# Antibody changes against a Corynebacterium DUF3168 domain-containing protein

Target sequence: MIPVPYTTQDIAVAELEAAVEVPVSTEMPQPRPSQHIVLSRIGGGPRSIATNDPRFLIECYAPDALEAEALAEKAQHAWVHLRGNGIVRGYTDNNLAPYPSPDVEHTRFQFTGALKLRL

Starting antibody Fv: VH: EVQLVQSGAEVKKPGSSVKVSCKASGYTSSSYIVSWVRQAPGQGLEWMGVIYSRAGRTNYAQKFQGRVTITADESTSTAYMELSSLRSEDTAVYYCARKDLSSEPSLDYWGQGTLVTVSS VL: NFMLTQPHSVSESPGKTVTISCTRSSGSISSYHLQWYQQRPGSAPTTVIYEGNKRPSGVPDRFSGSIDSSSNSASLTISGLKTEDEADYYCQSYDTIDLIYVFGGGTKLTVL

This is the structural model for those sequences.
């Protein structure tokens, strides 16, 4: 199998999904799962010739607030422990909080963070 | 409902390899997990490894590291488990278990099992 | 990583209640990715409890699951036992850091 280069967003999606085993996507899924995570690039970039620190928004959706907060806490814990596929470590901005959901059947919690990637 | 059909029983000699297939039909998604679990006669369930649909990421139990290879062919919705350097203690029923992460609820569905017998 | 310990066997009379324990050796037990499987002789396992205490459609409400943080264990409780409940029962969890699955050793339930 010949490897295909992945974007930093593709890497983050794959590794977070494996760690939490809840669907992770870069756009709002259709149909929406009961629990799911939407992950967006929000900035960041190369810090040195050898490393790249992309920054992400991690939106966690679940049917109610207790479930959404629990999913977000699980995702944040997983994020800081991500290792492999070029990821050296993850770190968060310590800003996990609730936000309005675009849909009445879901509640949203989110945080922001970054990955330290080896170039 | 997802249905999983595994390949048929096999009789193998020590030192050889076996490759078991697990084909999914019915509703499936692009976001899924397949685990391989075996059960020796009269024994409990023993996890061997997993493949995640995203990037074909795999992880194996330490006991099987170096002997097991798990792959998936998305075009046929089929996962495979290959176990090499077979020994008599590898005689077991081998199961695949699949979870489609987008399903509600997201439950594991199990194949019917594949008996692999390793004997001289 | 960790182990999940179950009693080897339990038995009880029809109509009574049985509880099967599943104790985690290290790290805190959690309902996340905690499943209970039932395996009748000659059959593949089927899920009777997922996420610690939820029942799939078609599983009778006499099956219930719980978590006890103080003993670091999960429990499967079957009330109103029927002879058809005679089976092997396995708990299973997932290590979200090392990405490994862990099964308990299994419990043989005999309904006398």
């Amino acid at each position: 199998m010949i490897p295909v280069p992945y974007t930093t967003q593709d890497i983050a999606v794959a590794e977070l999904e494996a760690a939490v085993e809840v669907p992770v996507s870069t756009e709002m899924p259709q149909p929406r799962p009961s629990q799911h995570i939407v992950l967006s690039r929000i900035g960041g970039g190369p810090r040195s010739i050898a490393t790249n620190d992309p920054r992400f928004l991690i939106e966690c959706y679940a049917p109610d607030a207790l479930e959404a907060e629990a999913l977000a806490e699980k995702a944040q814990h997983a994020w800081v422990h991500l290792r492999g596929n070029g990821i050296v470590r993850g770190y968060t901005d310590n800003n996990l909080a609730p936000y309005p959901s675009p849909d009445v059947e879901h509640t949203r919690f989110q945080f922001t963070g970054a990955l330290k990637l080896r170039l | 409902e997802v249905q999983l059909v595994q390949s048929g029983a096999e009789v193998k000699k020590p030192g050889s390899s076996v490759k078991v297939s697990c084909k999914a039909s019915g509703y499936t998604s692009s976001s899924y997990i397949v685990s391989w679990v075996r059960q020796a006669p009269g024994q409990g369930l023993e996890w061997m490894g997993v493949i995640y649909s995203r990037a074909g990421r795999t992880n194996y139990a330490q006991k099987f590291q170096g002997r097991v290879t798990i792959t998936a062919d998305e075009s046929t919705s089929t996962a495979y488990m290959e176990l090499s350097s077979l020994r008599s203690e590898d005689t077991a029923v081998y199961y695949c278990a699949r979870k489609d992460l987008s399903s509600e609820p997201s439950l594991d569905y199990w194949g019917q099992g594949t008996l692999v017998t390793v004997s001289s | 990583n960790f182990m999940l310990t179950q009693p080897h066997s339990v038995s009880e009379s029809p109509g009574k209640t049985v509880t099967i324990s599943c104790t985690r050796s290290s790290g805190s037990i959690s309902s996340y990715h905690l499943q209970w499987y039932q395996q009748r002789p000659g059959s593949a396992p089927t899920t009777v409890i997922y996420e610690g205490n939820k029942r799939p459609s078609g599983v009778p409400d006499r099956f219930s699951g719980s978590i006890d943080s103080s003993s670091n264990s999960a429990s499967l409780t079957i009330s109103g036992l029927k002879t058809e409940d005679e089976a092997d029962y396995y708990c299973q969890s997932y290590d979200t850091i090392d990405l490994i699955y862990v099964f308990g050793g299994g419990t043989k339930l005999t309904v006398l």

The site centres on a target helix bearing Glu15, Glu17 and Ala18 and the following loop, which holds Glu21 and Pro23. Target Lys74 lies near the light chain. Antibody residues are marked HC (heavy chain) or LC (light chain) and numbered sequentially along each chain; unmarked residues belong to the target. All structures and outcomes here come from prediction, and none has been measured.

## HC Ile33Arg

HC Ile33, in CDR-H1, rests against Glu21. What happens when it becomes arginine?

The mutant comes out ahead of the start in the prediction, and the change is kept. HC Arg33 forms a salt bridge with Glu21, and HC Tyr52 gains a hydrogen bond to the Ala18 backbone. A positive partner probably suits the carboxylate better than a hydrocarbon does.

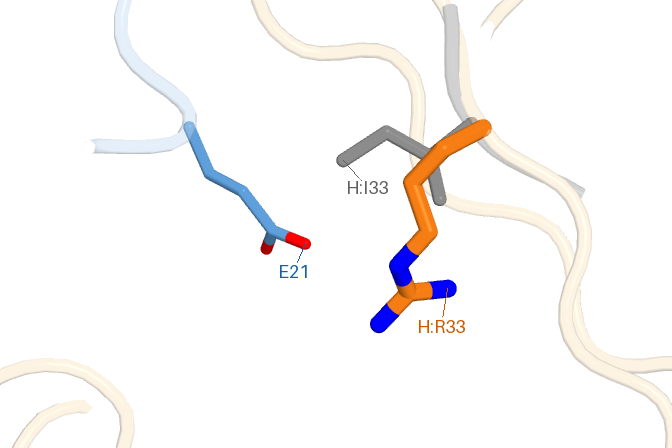
HC Ile33Arg beside Glu21, with the old side chain gray, the new one orange and target residues blue. Each close-up shows one of several predicted models, with close polar atoms joined by dashes; the text counts only contacts that most of the models share.

## HC Arg57Asp

In CDR-H2, HC Arg57 lies against Glu15 and forms a salt bridge with it. How does aspartate fare there?

It is predicted to be severely damaging, and no reliable binding arrangement emerges. The likely cause is that attraction to Glu15 becomes repulsion.

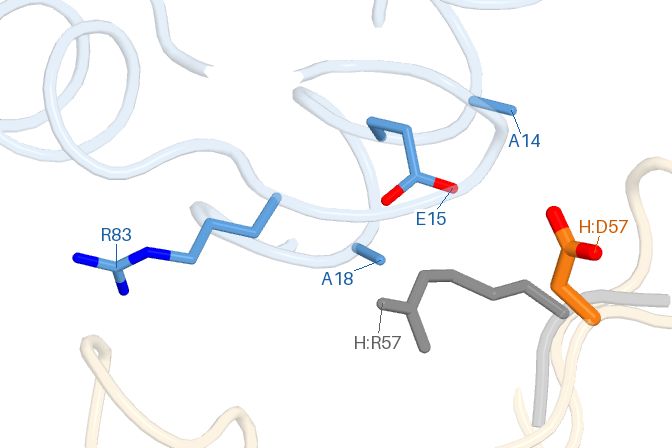
HC Arg57Asp laid onto the earlier pose, with Ala14, Glu15, Ala18 and Arg83.

## HC Arg57Lys

What if lysine replaces HC Arg57 as the partner of Glu15?

This change is predicted to be advantageous and is carried forward. Lysine preserves both the packing and the salt bridge, so the contacts do not explain its advantage.

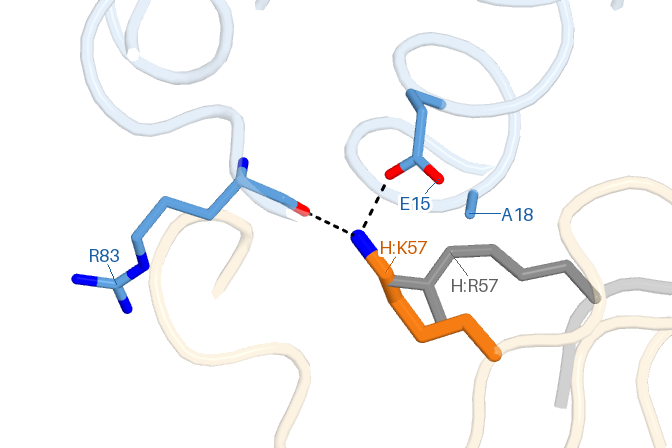
HC Arg57Lys with Glu15, Ala18 and Arg83.

## HC Arg33Val

HC Arg33 touches Glu21 and pairs with its charge. What does valine do in its place?

In the prediction, the mutant falls far behind the best design so far and has no dependable pose. Valine is short and, like the original isoleucine, nonpolar, so it presumably leaves Glu21 short of a partner.

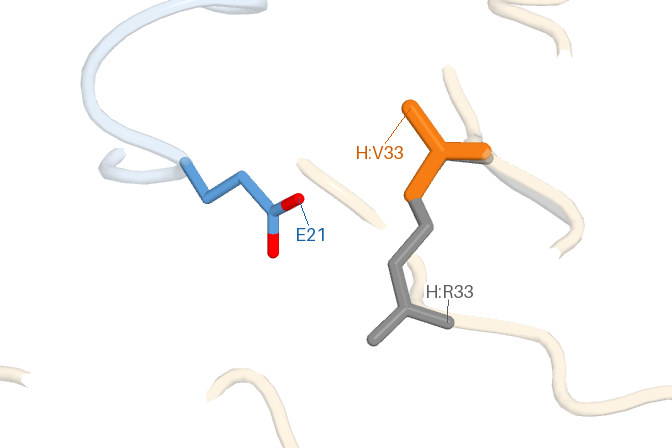
HC Arg33Val laid onto the earlier pose beside Glu21.

## LC Tyr101Arg

LC Tyr101, in CDR-L3, hydrogen-bonds to Glu21. How does arginine compare?

It comes out behind in the prediction. A salt bridge to Glu21 forms, and LC His33 gains a bond to the Ala19 backbone. However, LC Tyr94 loses its bond to the Ala18 backbone and its packing against Glu21, while LC Ile97 leaves His81. Disturbing these neighbours may cost more than the charge brings.

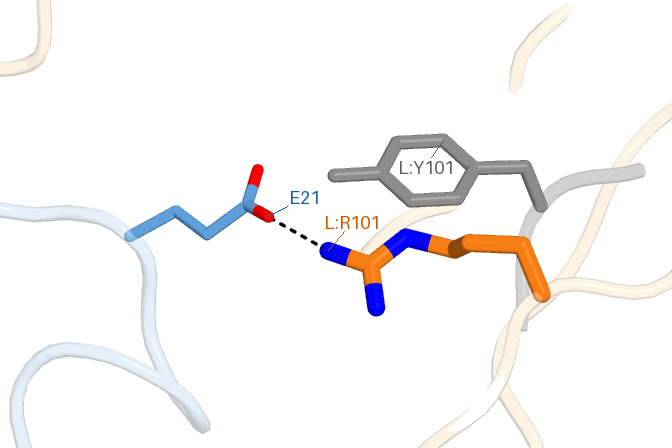
LC Tyr101Arg beside Glu21.

## LC His33Glu

LC His33, in CDR-L1, hydrogen-bonds to the Val20 backbone and leans on Glu21. What follows a change to glutamate?

The predicted damage is large. The antibody adopts a different pose, where LC Glu33 hydrogen-bonds to Asn52 but sits near the like charge of Asp53. Repulsion from Glu21 may disfavour the original arrangement.

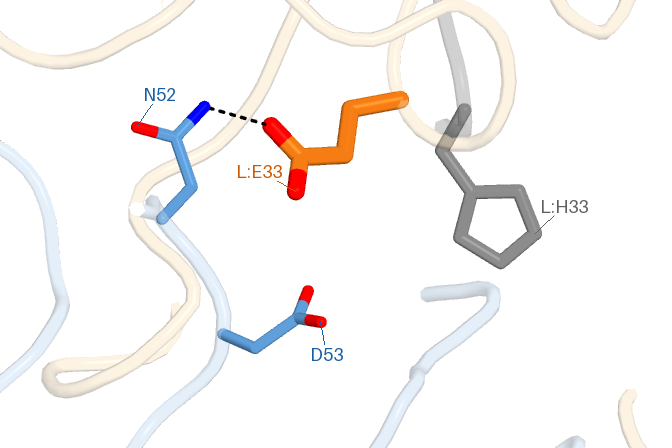
LC His33Glu with Asn52 and Asp53, the old binder laid onto the new pose.

## LC His33Pro

And if proline replaces this histidine next to Val20 and Glu21?

The mutant lands far behind in the prediction, with no trustworthy placement. Neither proline nor charged glutamate has a side-chain hydrogen-bond donor, which suggests that the histidine's bond to the target backbone matters.

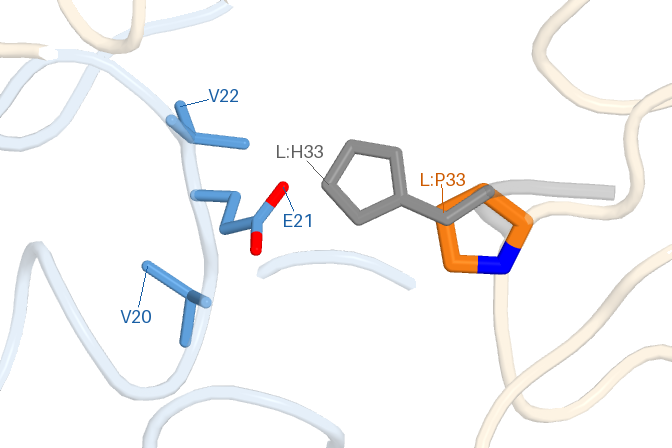
LC His33Pro laid onto the earlier pose, with Val20, Glu21 and Val22.

## HC Tyr52Lys

HC Tyr52, in CDR-H2, covers Ala18 and Glu21 and hydrogen-bonds to the latter. What is the effect of lysine?

It is predicted to be strongly damaging, and the pose becomes uncertain. Although its charge complements Glu21, slender lysine probably cannot replace the broad packing surface of the ring.

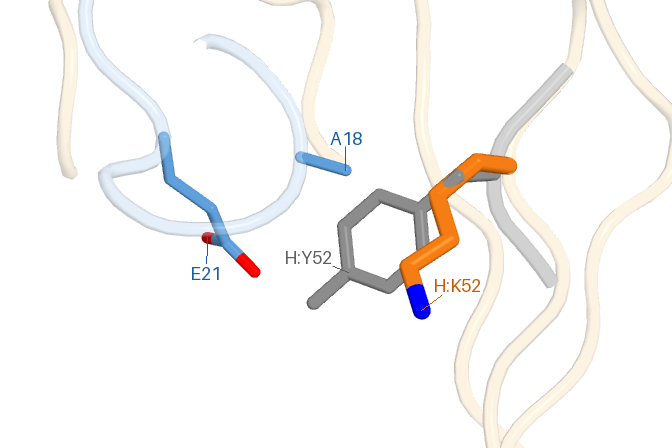
HC Tyr52Lys laid onto the earlier pose, with Ala18 and Glu21.

## HC Ala55Glu

HC Ala55, also in CDR-H2, only grazes Ala14. How does glutamate perform here?

The prediction puts it far behind, without a convincing complex. A larger, acidic side chain may crowd the helix or repel Glu15; this mutant cannot separate size from charge.

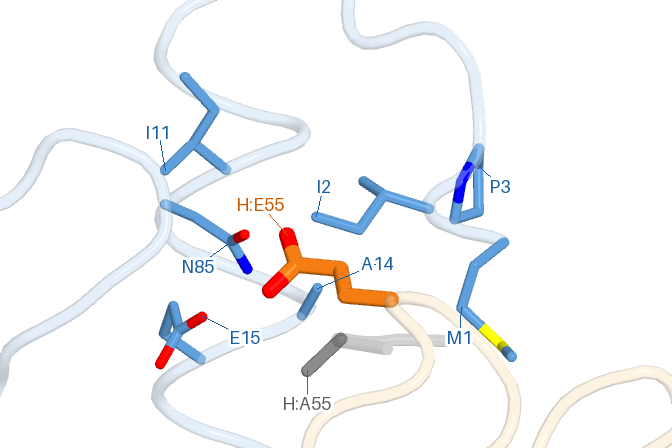
HC Ala55Glu laid onto the earlier pose, with target residues including Ile11, Ala14, Glu15 and Asn85.

## HC Ser102Ile

In CDR-H3, HC Ser102 makes glancing contact with Pro23. What comes of putting isoleucine there?

The change is predicted to be damaging. Isoleucine does settle against Pro23, so the contacts offer no clear explanation. Its branched shape may suit the antibody loop poorly.

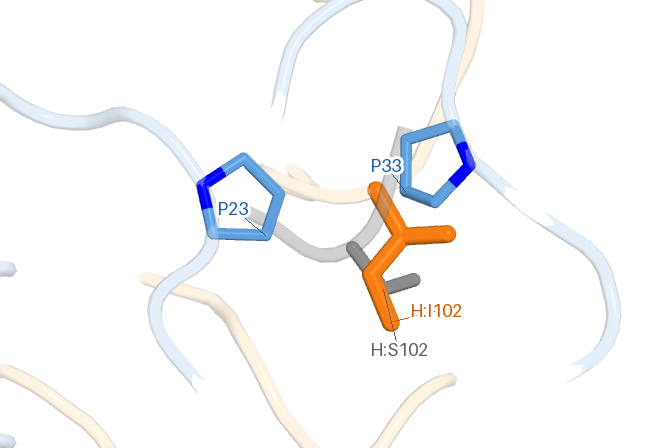
HC Ser102Ile with Pro23 and Pro33, the old binder laid onto the new pose.

## HC Ser102Trp

What if the same serine, at the edge of Pro23, becomes tryptophan?

This mutant comes out ahead in the prediction and becomes the best design so far. HC Trp102 spreads across Pro23, Val24, Ser25, Pro29 and Pro33 and hydrogen-bonds to Glu17, while HC Glu104 gains a bond to the Ser34 backbone. The indole seems suited to this proline-rich surface because it combines a wide, flat face with a hydrogen-bond donor.

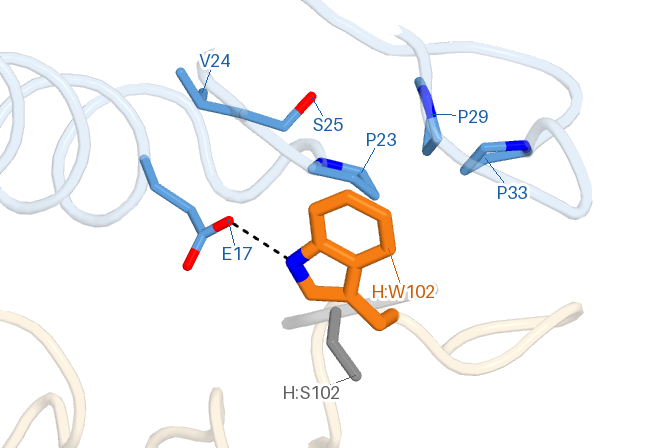
HC Ser102Trp with Glu17, Pro23, Val24, Ser25, Pro29 and Pro33.

## HC Trp102Val

With HC Trp102 spanning that surface and bonding to Glu17, how does valine compare?

It trails far behind in the prediction. Valine scarcely reaches Pro23, and HC Arg54 stops packing against Glu17. Being hydrophobic is apparently not enough at this position.

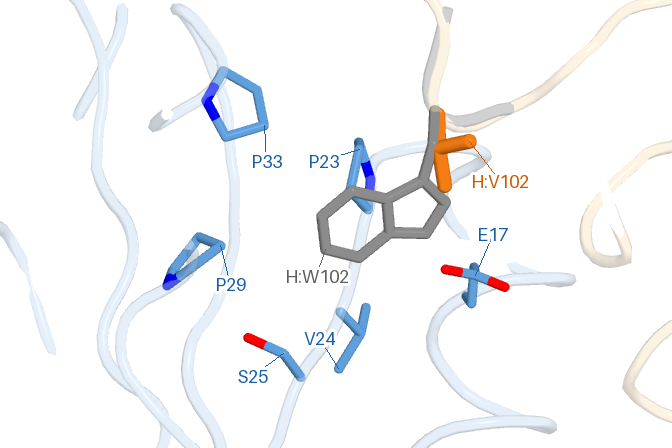
HC Trp102Val with Glu17, Pro23, Val24, Ser25, Pro29 and Pro33.

## HC Tyr52Arg

HC Tyr52 still sits over Ala18 and bonds to Glu21. What does arginine do there?

It is predicted to be tolerated, coming out about level, so tyrosine stays. Arginine rests on Ala18, bonds to its backbone and forms a salt bridge with Glu21. The light chain gains contacts with Glu21 but loses others with Ala18 and His81. The flat guanidinium group may imitate the ring better than lysine does, although lysine was tried before HC Trp102 was present.

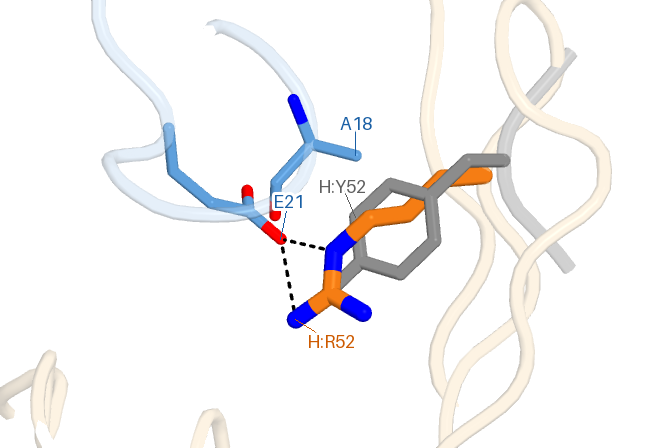
HC Tyr52Arg with Ala18 and Glu21.

## HC Trp102Leu

What happens if leucine takes over from HC Trp102 against Glu17 and the proline-rich surface?

The change is predicted to be highly damaging. Of the tryptophan's partners, leucine retains only Pro23. CDR-H2 contacts also shift, with HC Ala55 losing its backbone bond to Asn85. Like isoleucine and valine, leucine probably offers too little reach, and it has no side-chain donor.

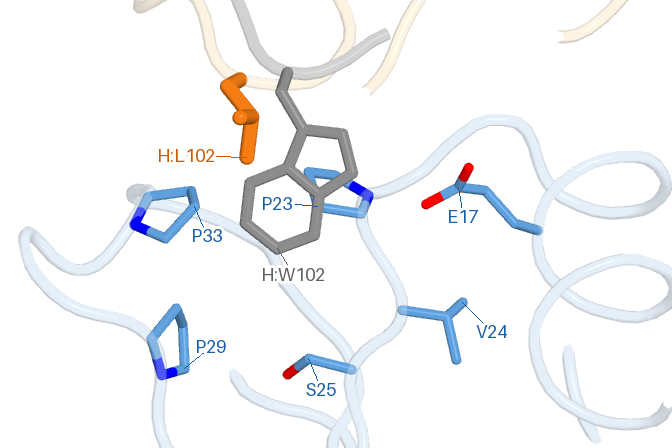
HC Trp102Leu with Glu17, Pro23, Val24, Ser25, Pro29 and Pro33.

## HC Arg54Pro

HC Arg54, in CDR-H2, lies along Ala14 and Glu17, forms a salt bridge with Glu17 and bonds to the Val24 backbone. How does proline fare?

It comes out far behind in the prediction. The antibody sits differently, and HC Pro54 makes no consistent target contact. Losing the charge and hydrogen bond is the likely cause, and proline may also distort the loop.

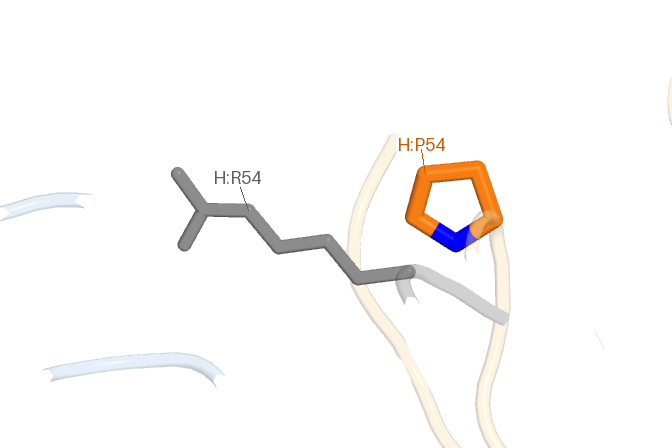
HC Arg54Pro, the old binder laid onto the new pose, with no target residue close enough to draw.

## LC Ser30Asp

LC Ser30, in CDR-L1, just brushes Lys74. What is the effect of aspartate?

The change is predicted to be advantageous and is kept. LC Asp30 forms a salt bridge with Lys74, which plausibly explains the gain. LC Tyr32 now meets Val22 and Gln35, and LC His33 bonds to the Glu21 backbone. In exchange, HC Lys99 loses its salt bridge to Glu21, HC Leu101 its packing there, and HC Glu104 its bond to Ser34.

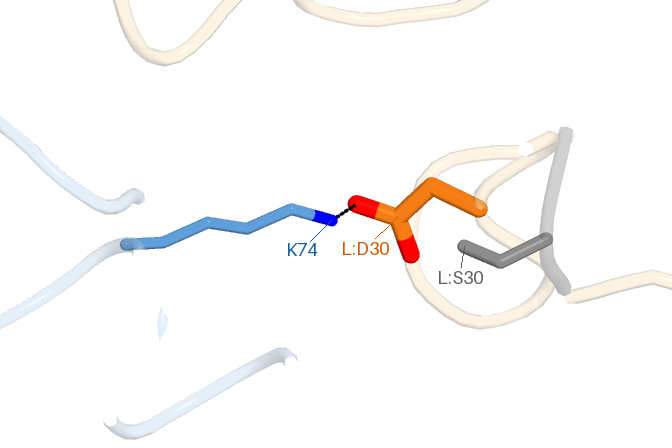
LC Ser30Asp beside Lys74, the old binder laid onto the new pose.

## HC Lys57Asp

HC Lys57 pairs with Glu15 and hydrogen-bonds to the Arg83 backbone. What does aspartate do in this setting?

The prediction places it far behind the best design so far. HC Asp57 sits close to Glu15, and the like charges probably repel. HC Arg54 also loses contact with Ala14, HC Ala55 its bond to Asn85, and LC Tyr94 its packing against Val20.

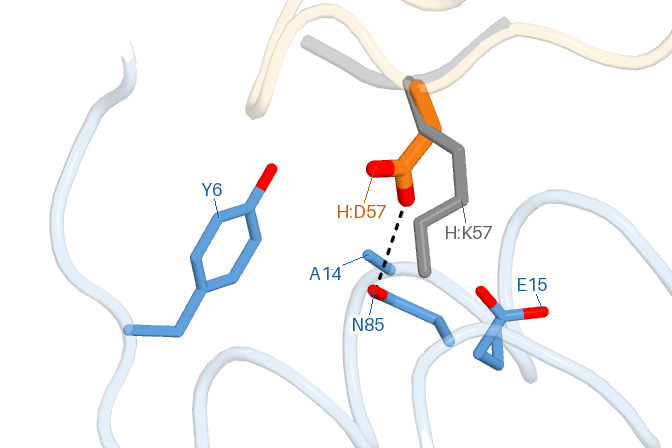
HC Lys57Asp with Tyr6, Ala14, Glu15 and Asn85, the old binder laid onto the new pose.

## The resulting design

The best design overall carries HC Ile33Arg/Arg57Lys/Ser102Trp and LC Ser30Asp. It comes out far ahead of the start in the prediction, with a confidently modelled interface.

Final sequence: VH: EVQLVQSGAEVKKPGSSVKVSCKASGYTSSSYRVSWVRQAPGQGLEWMGVIYSRAGKTNYAQKFQGRVTITADESTSTAYMELSSLRSEDTAVYYCARKDLWSEPSLDYWGQGTLVTVSS VL: NFMLTQPHSVSESPGKTVTISCTRSSGSIDSYHLQWYQQRPGSAPTTVIYEGNKRPSGVPDRFSGSIDSSSNSASLTISGLKTEDEADYYCQSYDTIDLIYVFGGGTKLTVL

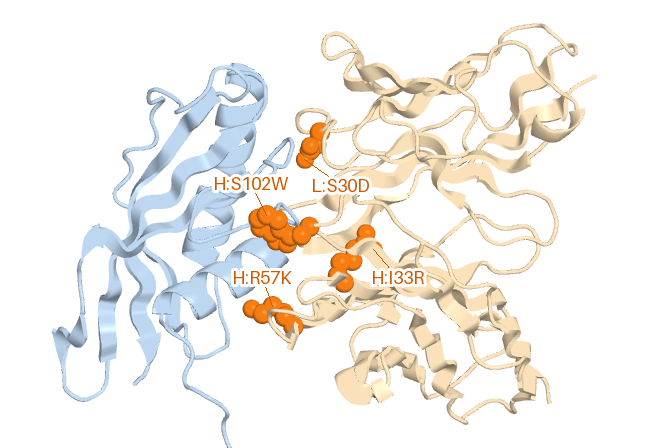
The whole final complex, with the target pale blue, the binder pale orange and side chains that differ from the start as orange spheres.

## What this target wants from a binder

The predictions favour charges matched to their local partners: HC Arg33 for Glu21, HC Arg54 for Glu17, HC Lys57 for Glu15 and LC Asp30 for Lys74. They also favour broad side chains that both pack and hydrogen-bond. HC Trp102 covers the proline-rich surface, tyrosine or arginine serves at HC 52, and LC His33, LC Tyr94 and LC Tyr101 engage the stretch from Ala18 to Glu21.

The predictions disfavour acidic residues at HC 55, HC 57 and LC 33, proline at HC 54 and LC 33, and aliphatic side chains at HC 33 and HC 102. Lysine at HC 52 and arginine at LC 101 also fall behind, so positive charge near Glu21 appears useful only where it preserves the surrounding packing and hydrogen bonds.